# Side-chain swaps in a minibinder against a DUF4440 domain-containing protein

The target is a DUF4440 domain-containing protein from Rhodobacterales.

Target sequence: MIYEQYAEAWDTQNADLLGSLCHPNLEMIMHSSGTVVSKAEYIERLGPMMQKIKPENRRCLYENEDVLIMHFLIPFPNGTKDAVLYYIQKENGLMRRIETGSTPLNKG

Starting binder sequence: SKYYSAEERREARFFERMGFTNAEVIEMLKRRRERKAGELSEEDFRRISEFIAVLEKNPDEEISEENIYALIELARKAFGPGYFSTFQ

In silico complex, binder last:
Amino acid sequence: MIYEQYAEAWDTQNADLLGSLCHPNLEMIMHSSGTVVSKAEYIERLGPMMQKIKPENRRCLYENEDVLIMHFLIPFPNGTKDAVLYYIQKENGLMRRIETGSTPLNKG
Amino acid sequence: SKYYSAEERREARFFERMGFTNAEVIEMLKRRRERKAGELSEEDFRRISEFIAVLEKNPDEEISEENIYALIELARKAFGPGYFSTFQ
């Protein structure tokens, strides 16, 4: 079960902890393009973002040995927010494949 | 004249929402340049380095809209599309 460690990584802005939750062969699926992003690229992209954003209203919708599904809000520094749904497939207790979708909550 | 795709405008909007300073963008570019050094052409390596030098002139300022779009074009050429899209 990795939900609480994932939450801790974001709440403490700890990219190394987040990386420790990732399977070496992680595939992050970019929802809009279908592009597959590797573990190294995922952590590289999220590191700067983690320093400026702390997710809000995080909920674990479901978790077992194979799957973690969660929902949260991303409050951007400019005051706007997105709602995010994360579908995570696990292998050996680590994030192996991530699919996500987001919805803007405010236009302004 | 410049014409930007819907995807490029989406990436620029994400970047604007984040409010990165030029110094933060420089750090991101330096890390990516290092990681991709074996894959970058000499021309792309040079263009990244020149863009970093432009940003270094005012490191504490928030990156301008003009420079966000320049960054997106540079990144698409050197690193591939969608480099600055996260959660989208």
């Amino acid at each position: 079960m990795i939900y609480e460690q994932y939450a801790e990584a974001w709440d403490t802005q700890n990219a190394d902890l987040l990386g420790s939750l990732c399977h070496p062969n992680l595939e992050m699926i970019m929802h809009s393009s279908g592009t597959v992003v590797s573990k190294a690229e995922y952590i590289e992209r999220l590191g700067p973002m983690m320093q400026k954003i702390k997710p809000e209203n995080r909920r674990c919708l479901y978790e077992n040995e194979d799957v973690l599904i969660m929902h949260f809000l991303i409050p951007f520094p400019n005051g706007t927010k997105d709602a995010v749904l994360y579908y995570i497939q696990k292998e050996n207790g680590l994030m192996r494949r991530i699919e996500t979708g987001s919805t803007p909550l405010n236009k302004g | 004249s410049k014409y930007y795709s819907a995807e490029e405008r989406r990436e620029a909007r994400f970047f604007e929402r984040m409010g990165f300073t030029n110094a933060e963008v420089i750090e991101m570019l330096k890390r990516r340049r290092e990681r991709k050094a074996g894959e970058l052409s000499e021309e792309d390596f040079r263009r990244i380095s020149e863009f970093i030098a432009v940003l270094e002139k005012n490191p504490d300022e928030e990156i301008s809209e003009e420079n966000i779009y320049a960054l997106i074009e540079l990144a698409r050429k050197a690193f591939g599309p969608g480099y600055f899209s996260t959660f989208q």

All structures and binding changes described here come from a computational model, and none is measured.

Variant 1. The starting binder is the first template, meaning the best design so far. It receives F to W at position 20 and S to A at position 85, both in loops. F20 rests against target P48 and K52, and S85 has a backbone hydrogen bond with target R45. Think of the pair as neutral for predicted binding, leaving the template unchanged. W20 keeps the same partners and binder G19 gains a hydrogen bond to target K52, while A85 loses the bond to R45. A small gain and a small loss may cancel.

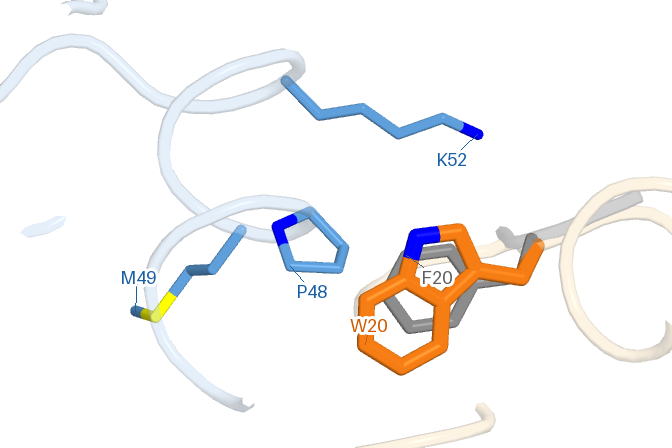
F to W at position 20 beside target P48, M49 and K52, with the old side chain gray, the new one orange and target residues blue. Here and below, any dashes link polar atoms that lie close in one sampled model; the text follows the consensus of the predictions, so the two can differ.

Variant 2. The swaps are M to D at position 18, R to K at position 35 and F to V at position 87. M18, in helix 1, touches target M49, K52, I53, F76 and P77. R35, in helix 2, forms salt bridges with target E41 and E44. Loop residue F87 fills a hydrophobic pocket that includes target W10, L46, I74 and Y86. The triple change severely hurts predicted binding and is dropped. The model finds no reliable placement for the binder. A carboxylate on a nonpolar patch and an underfilled pocket are both plausible causes.

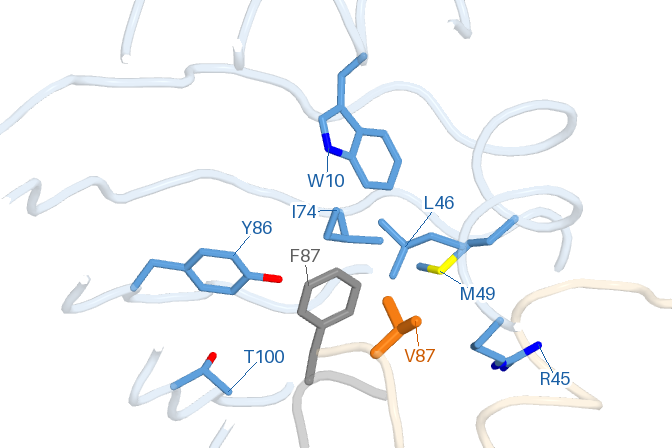
F to V at position 87, with target residues including W10, L46, I74 and Y86.

Variant 3. This variant combines R to F at position 17, M to I at position 18 and T to V at position 86. R17, in helix 1, lies against target F76 and N78, hydrogen-bonds to T80 and pairs with D82. M18 covers the patch around target I53, and loop residue T86 touches target L46 and M49. Against the target, the prediction is a large regression from the template, which stays. No dependable complex emerges. Phenylalanine cannot reproduce arginine's polar bonds, which may contribute, but none of the swaps is isolated.

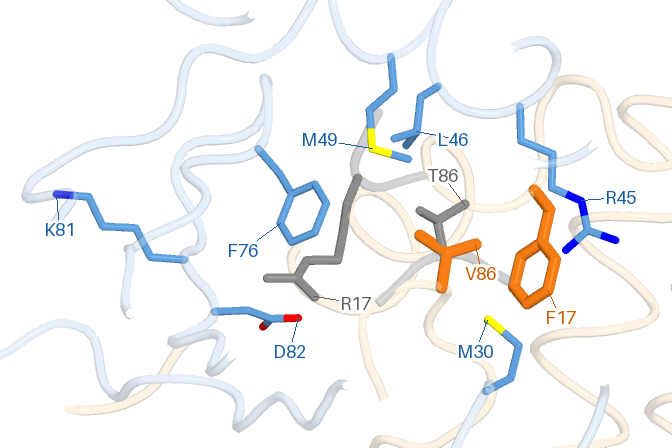
T to V at position 86 and R to F at position 17, with target residues including L46, M49, F76 and D82.

Variant 4. The swaps are E to D at position 7, G to I at position 19 and T to M at position 86. E7, in helix 1, has no lasting target contact, loop residue G19 grazes target K52, and T86 touches target L46 and M49. The binder bearing these swaps is predicted to engage the target more tightly, and it becomes the template. I19 reaches target P77 and N78 and makes a backbone hydrogen bond with K52. M86 adds contacts with target M28, Y42 and R45, while D7 stays clear of the interface. The added nonpolar coverage probably outweighs small losses at binder R35 and S85, although the credit cannot be divided.

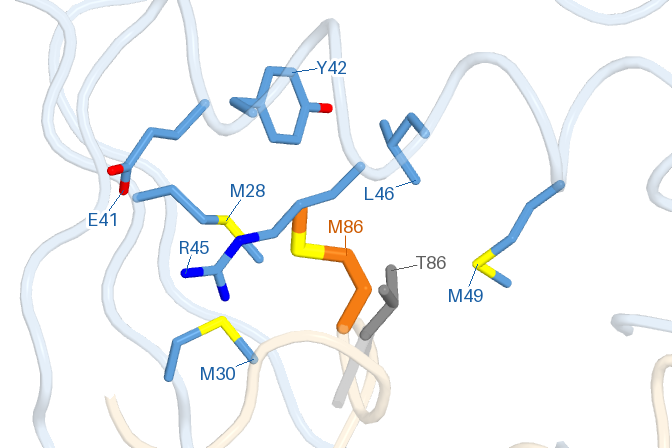
T to M at position 86, with target residues including M28, Y42, R45, L46 and M49.

Variant 5. Next come R to I at position 17 and E to G at position 24. R17 forms a salt bridge with target D82, and E24, in helix 2, forms one with target K52. Think of this pair as a major downgrade to predicted binding, so neither swap is kept. The binder can no longer be placed with confidence. Losing both charge pairs is a likely reason, and glycine may also loosen the helix.

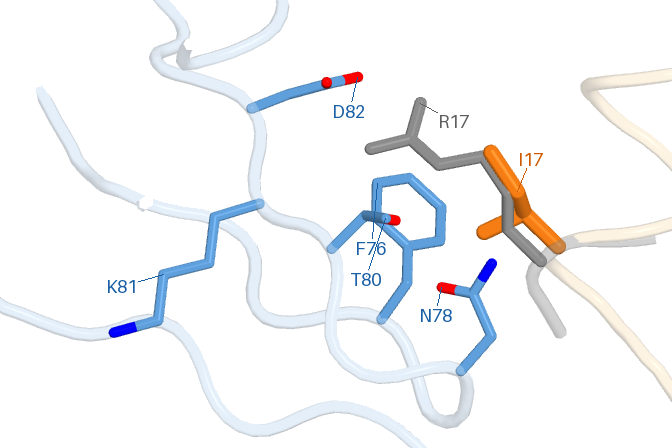
R to I at position 17, laid onto the template's pose beside target F76, N78, T80, K81 and D82.

Variant 6. The only swap is D to Q at position 44, a site in binder helix 3 with no persistent target contact. The change is neutral for predicted binding and is not adopted. Q44 finds no partner either, which suggests that the charge here matters little to recognition.

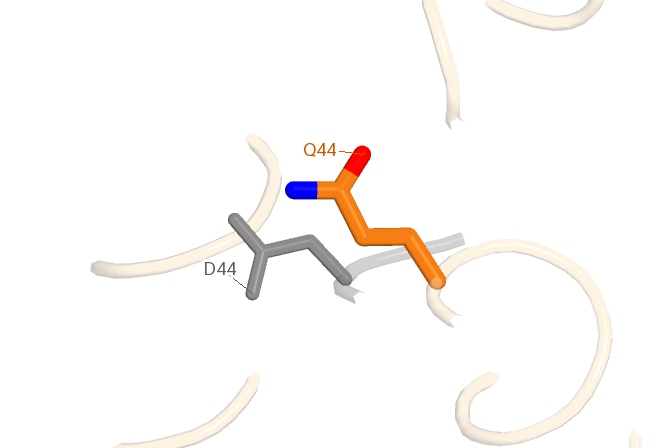
D to Q at position 44, with no target residue near enough to draw.

Variant 7. The swap is M to L at position 86, where methionine spans target M28, Y42, R45, L46 and M49. The computed result is essentially no change from the template, so methionine stays. Leucine touches only L46 and M49 of that set, binder F87 shifts its contacts, and binder Q88 loses a hydrogen bond to target S32. These thinner contacts do not explain the even outcome.

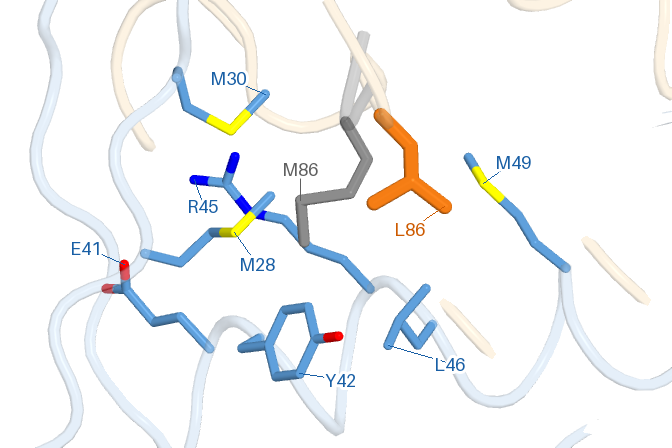
M to L at position 86, with target residues including M28, Y42, L46 and M49.

Variant 8. The swap is E to L at position 24, whose glutamate pairs with target K52. The binder bearing leucine is predicted to engage the target far less tightly than the template does, and it is set aside. The model yields no trustworthy bound arrangement. Because this swap stands alone, it points to the salt bridge as an important anchor that a nonpolar side chain cannot replace.

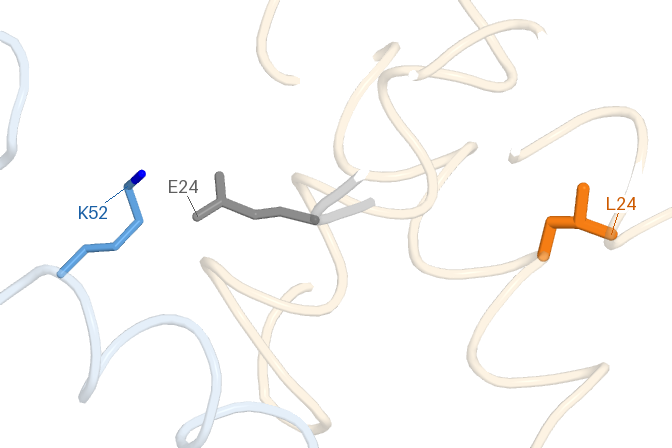
E to L at position 24, laid onto the template's pose beside target K52.

Variant 9. The swaps are R to M at position 17, F to L at position 20 and F to M at position 87. R17 bonds to target T80 and D82, F20 covers target P48 and K52, and F87 occupies the pocket by target W10 and Y86. Think of the set as a downgrade to predicted binding, and the template stands. M17 still leans on target F76 and N78 but loses the side-chain polar bonds. L20 gives up target P48, and M87 touches only target R45 and M49. Hydrophobic character alone seems a poor substitute for the original shapes and charge, though each swap's share is unknown.

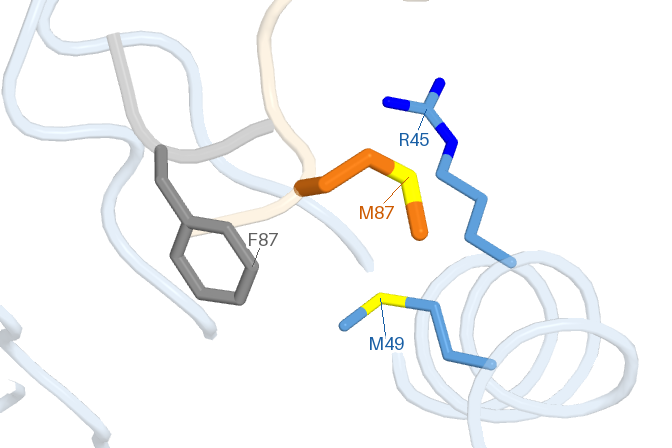
F to M at position 87 near target R45 and M49, with the old binder laid onto the new pose.

Variant 10. This variant carries M to Q at position 28 and Y to M at position 83. Binder M28, in helix 2, touches target P48, and loop residue Y83 lies against target R45. The double change helps predicted binding, and both swaps enter the template. Q28 keeps the proline contact, while M83 only brushes target E41 and R45. Binder R35, S85 and F87 recover contacts with target A40, R45 and F72 respectively, and binder K36 loses a salt bridge to target E41. The benefit may be indirect, with other residues settling better, since neither new side chain adds a firm contact.

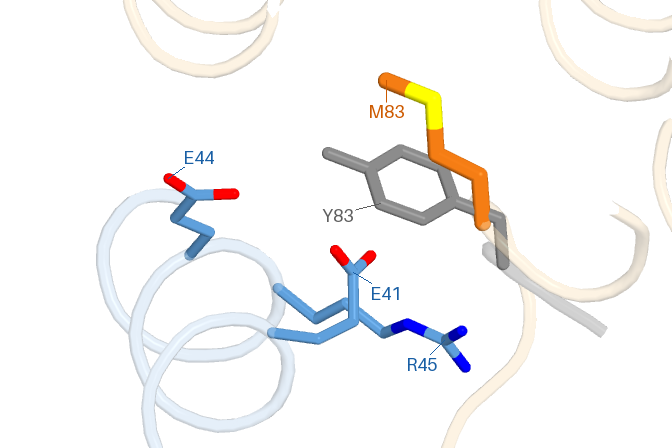
Y to M at position 83 beside target E41, E44 and R45.

Variant 11. The swaps are R to Y at position 35 and F to R at position 87. R35 pairs with target E41 and E44, and F87 sits among target W10, F72, I74, V84 and their neighbors. The modelled outcome is a steep regression from the template, and both swaps are discarded. The binder shifts on the target, Y35 merely skims target E44, and R87 holds no stable contact. The hydrophobic pocket probably rejects a charged group, and tyrosine cannot supply the lost salt bridges.

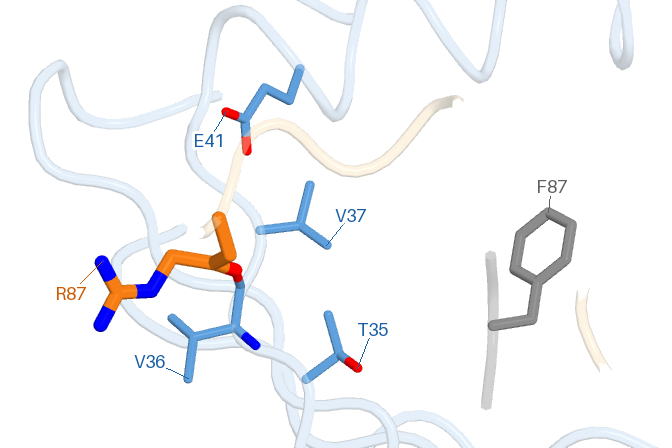
F to R at position 87, with the old binder laid onto the new pose and target T35, V36, V37 and E41 drawn.

Variant 12. Here the swaps are R to Q at position 17, R to N at position 35 and F to H at position 87. R17 pairs with target D82, R35 pairs with target E41 and E44, and F87 fills the pocket. The binder bearing all three is expected to engage the target less tightly than the template does and is not kept. Q17 hydrogen-bonds to target T80 and D82 without a salt bridge, and N35 scarcely reaches target E44. H87 stays in the pocket and hydrogen-bonds to target Y86, but loses W10, L46 and F72. The new hydrogen bonds apparently fail to repay the lost charge pairing and nonpolar contact.

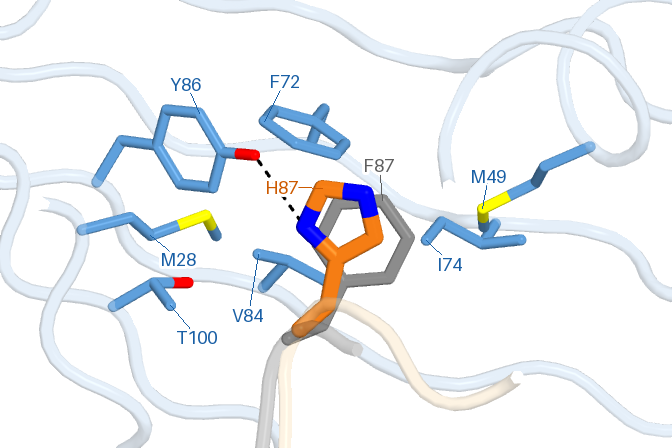
F to H at position 87, with target residues including M49, F72, I74, V84 and Y86.

Variant 13. The swaps are I to K at position 19 and E to D at position 24. I19 touches target P77 and N78 and has a backbone hydrogen bond with target K52, the salt-bridge partner of E24. Think of these swaps as a downgrade to modelled binding, so the template is retained. K19 keeps the packing but loses the hydrogen bond, and D24 keeps the salt bridge. The shorter acid may pair less well, or the new lysine may be unfavorable so near target K52.

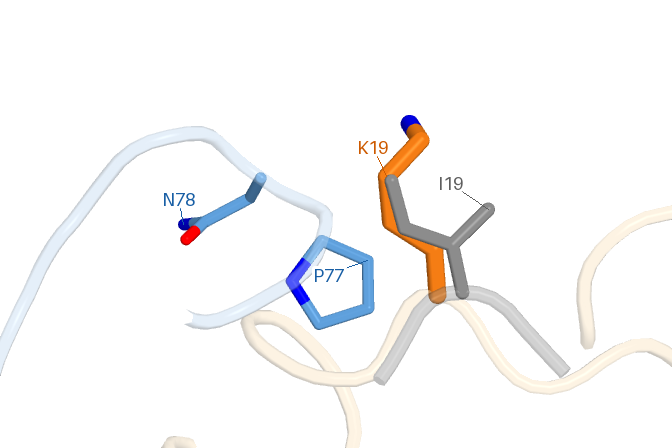
I to K at position 19 beside target P77 and N78.

Variant 14. The swap F to W at position 20 now appears alone, at the ring that rests on target P48 and K52. The change helps predicted binding and joins the template. The larger ring also reaches target M49, while binder M18 and E24 make further contacts with target K52. Binder F87 loses contact with target M49 and a hydrogen bond to S102. A snugger fit around the target lysine is the likely benefit. The same swap is part of neutral variant 1, so its value there may be masked by the alanine at position 85, or it may depend on swaps adopted since.

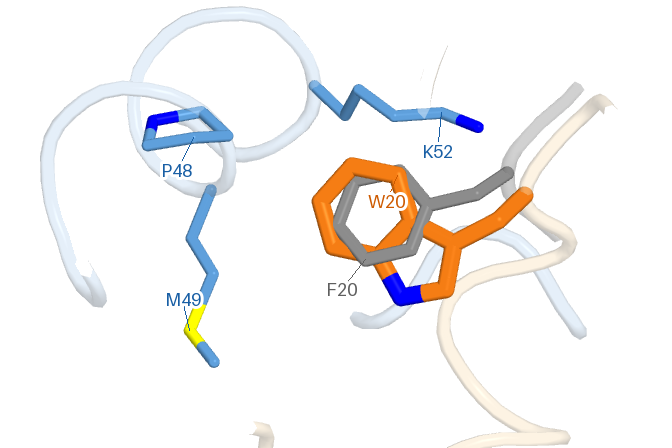
F to W at position 20 beside target P48, M49 and K52.

Variant 15. The swap is E to R at position 24, where glutamate both lies against target K52 and pairs with its charge. The prediction is a large regression from the template, so glutamate stays. R24 only grazes target P48, binder M18 loses its hold on target K52, and W20 loses target M49. Repulsion between like charges is a likely factor, and the result with leucine suggests that losing the acid is already costly.

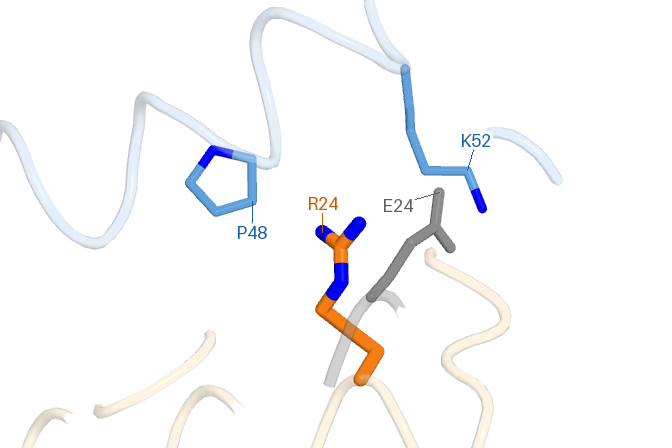
E to R at position 24 beside target P48 and K52.

Variant 16. The swap is R to F at position 31, in helix 2, where arginine makes only glancing contact with target E44. The binder bearing phenylalanine is predicted to engage the target about as tightly as the template does, and the swap is not adopted. F31 settles against target E44, but binder R35 loses its salt bridge to target E41. The two effects may offset each other.

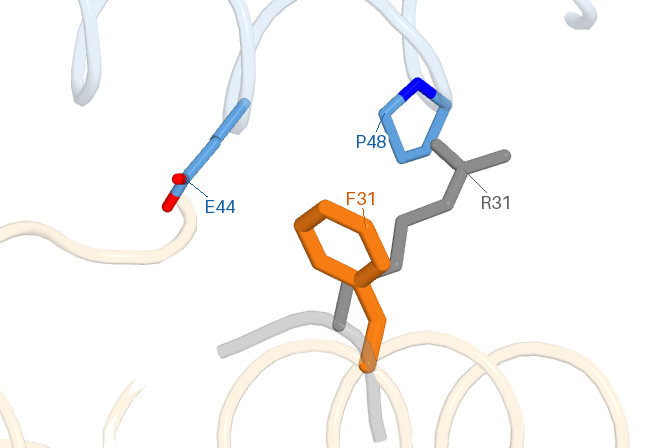
R to F at position 31 beside target E44 and P48.

The best design overall is variant 14, which has a confidently modelled interface and far better predicted binding than the start. It carries E to D at position 7, G to I at position 19, F to W at position 20, M to Q at position 28, Y to M at position 83 and T to M at position 86.

Final binder sequence: SKYYSADERREARFFERMIWTNAEVIEQLKRRRERKAGELSEEDFRRISEFIAVLEKNPDEEISEENIYALIELARKAFGPGMFSMFQ

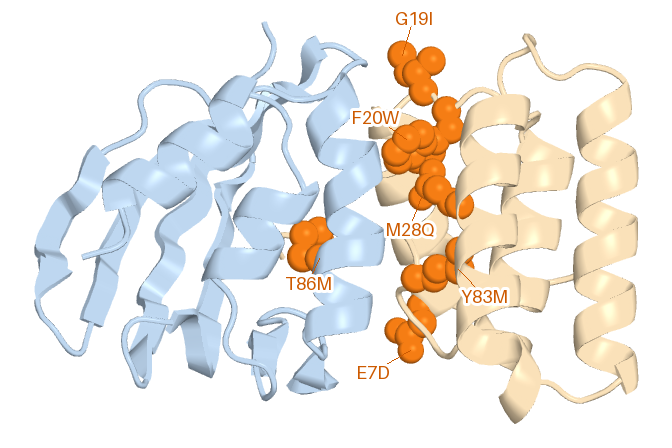
The final complex, with the target pale blue, the binder pale orange and side chains that differ from the start shown as orange spheres.

The predictions favor a binder that covers two neighboring nonpolar areas of this target. At the first, phenylalanine at position 87 fills the pocket lined by target W10, L46, F72, I74, V84 and Y86, with methionine or leucine beside it at position 86. At the second, F14, M18, I19 and W20 of the binder cover target P48, M49, K52, I53, F76 and P77. Tryptophan at position 20 is the only gain shown by a single swap.

Around these areas, the predictions favor complementary charges: glutamate at position 24 for target K52, arginine at position 17 for target D82, and arginines at positions 32 and 35 for target E41 and E44. Backbone hydrogen bonds tie the binder's tail to target H31, S32 and R45, and binder positions 31 and 44 tolerate the swaps tried. The clearest thing to avoid is a nonpolar or positive side chain at position 24. Every variant that replaces binder R17, M18, R35 or F87 also loses predicted binding, so these are best kept, although each is changed only in combination with other swaps.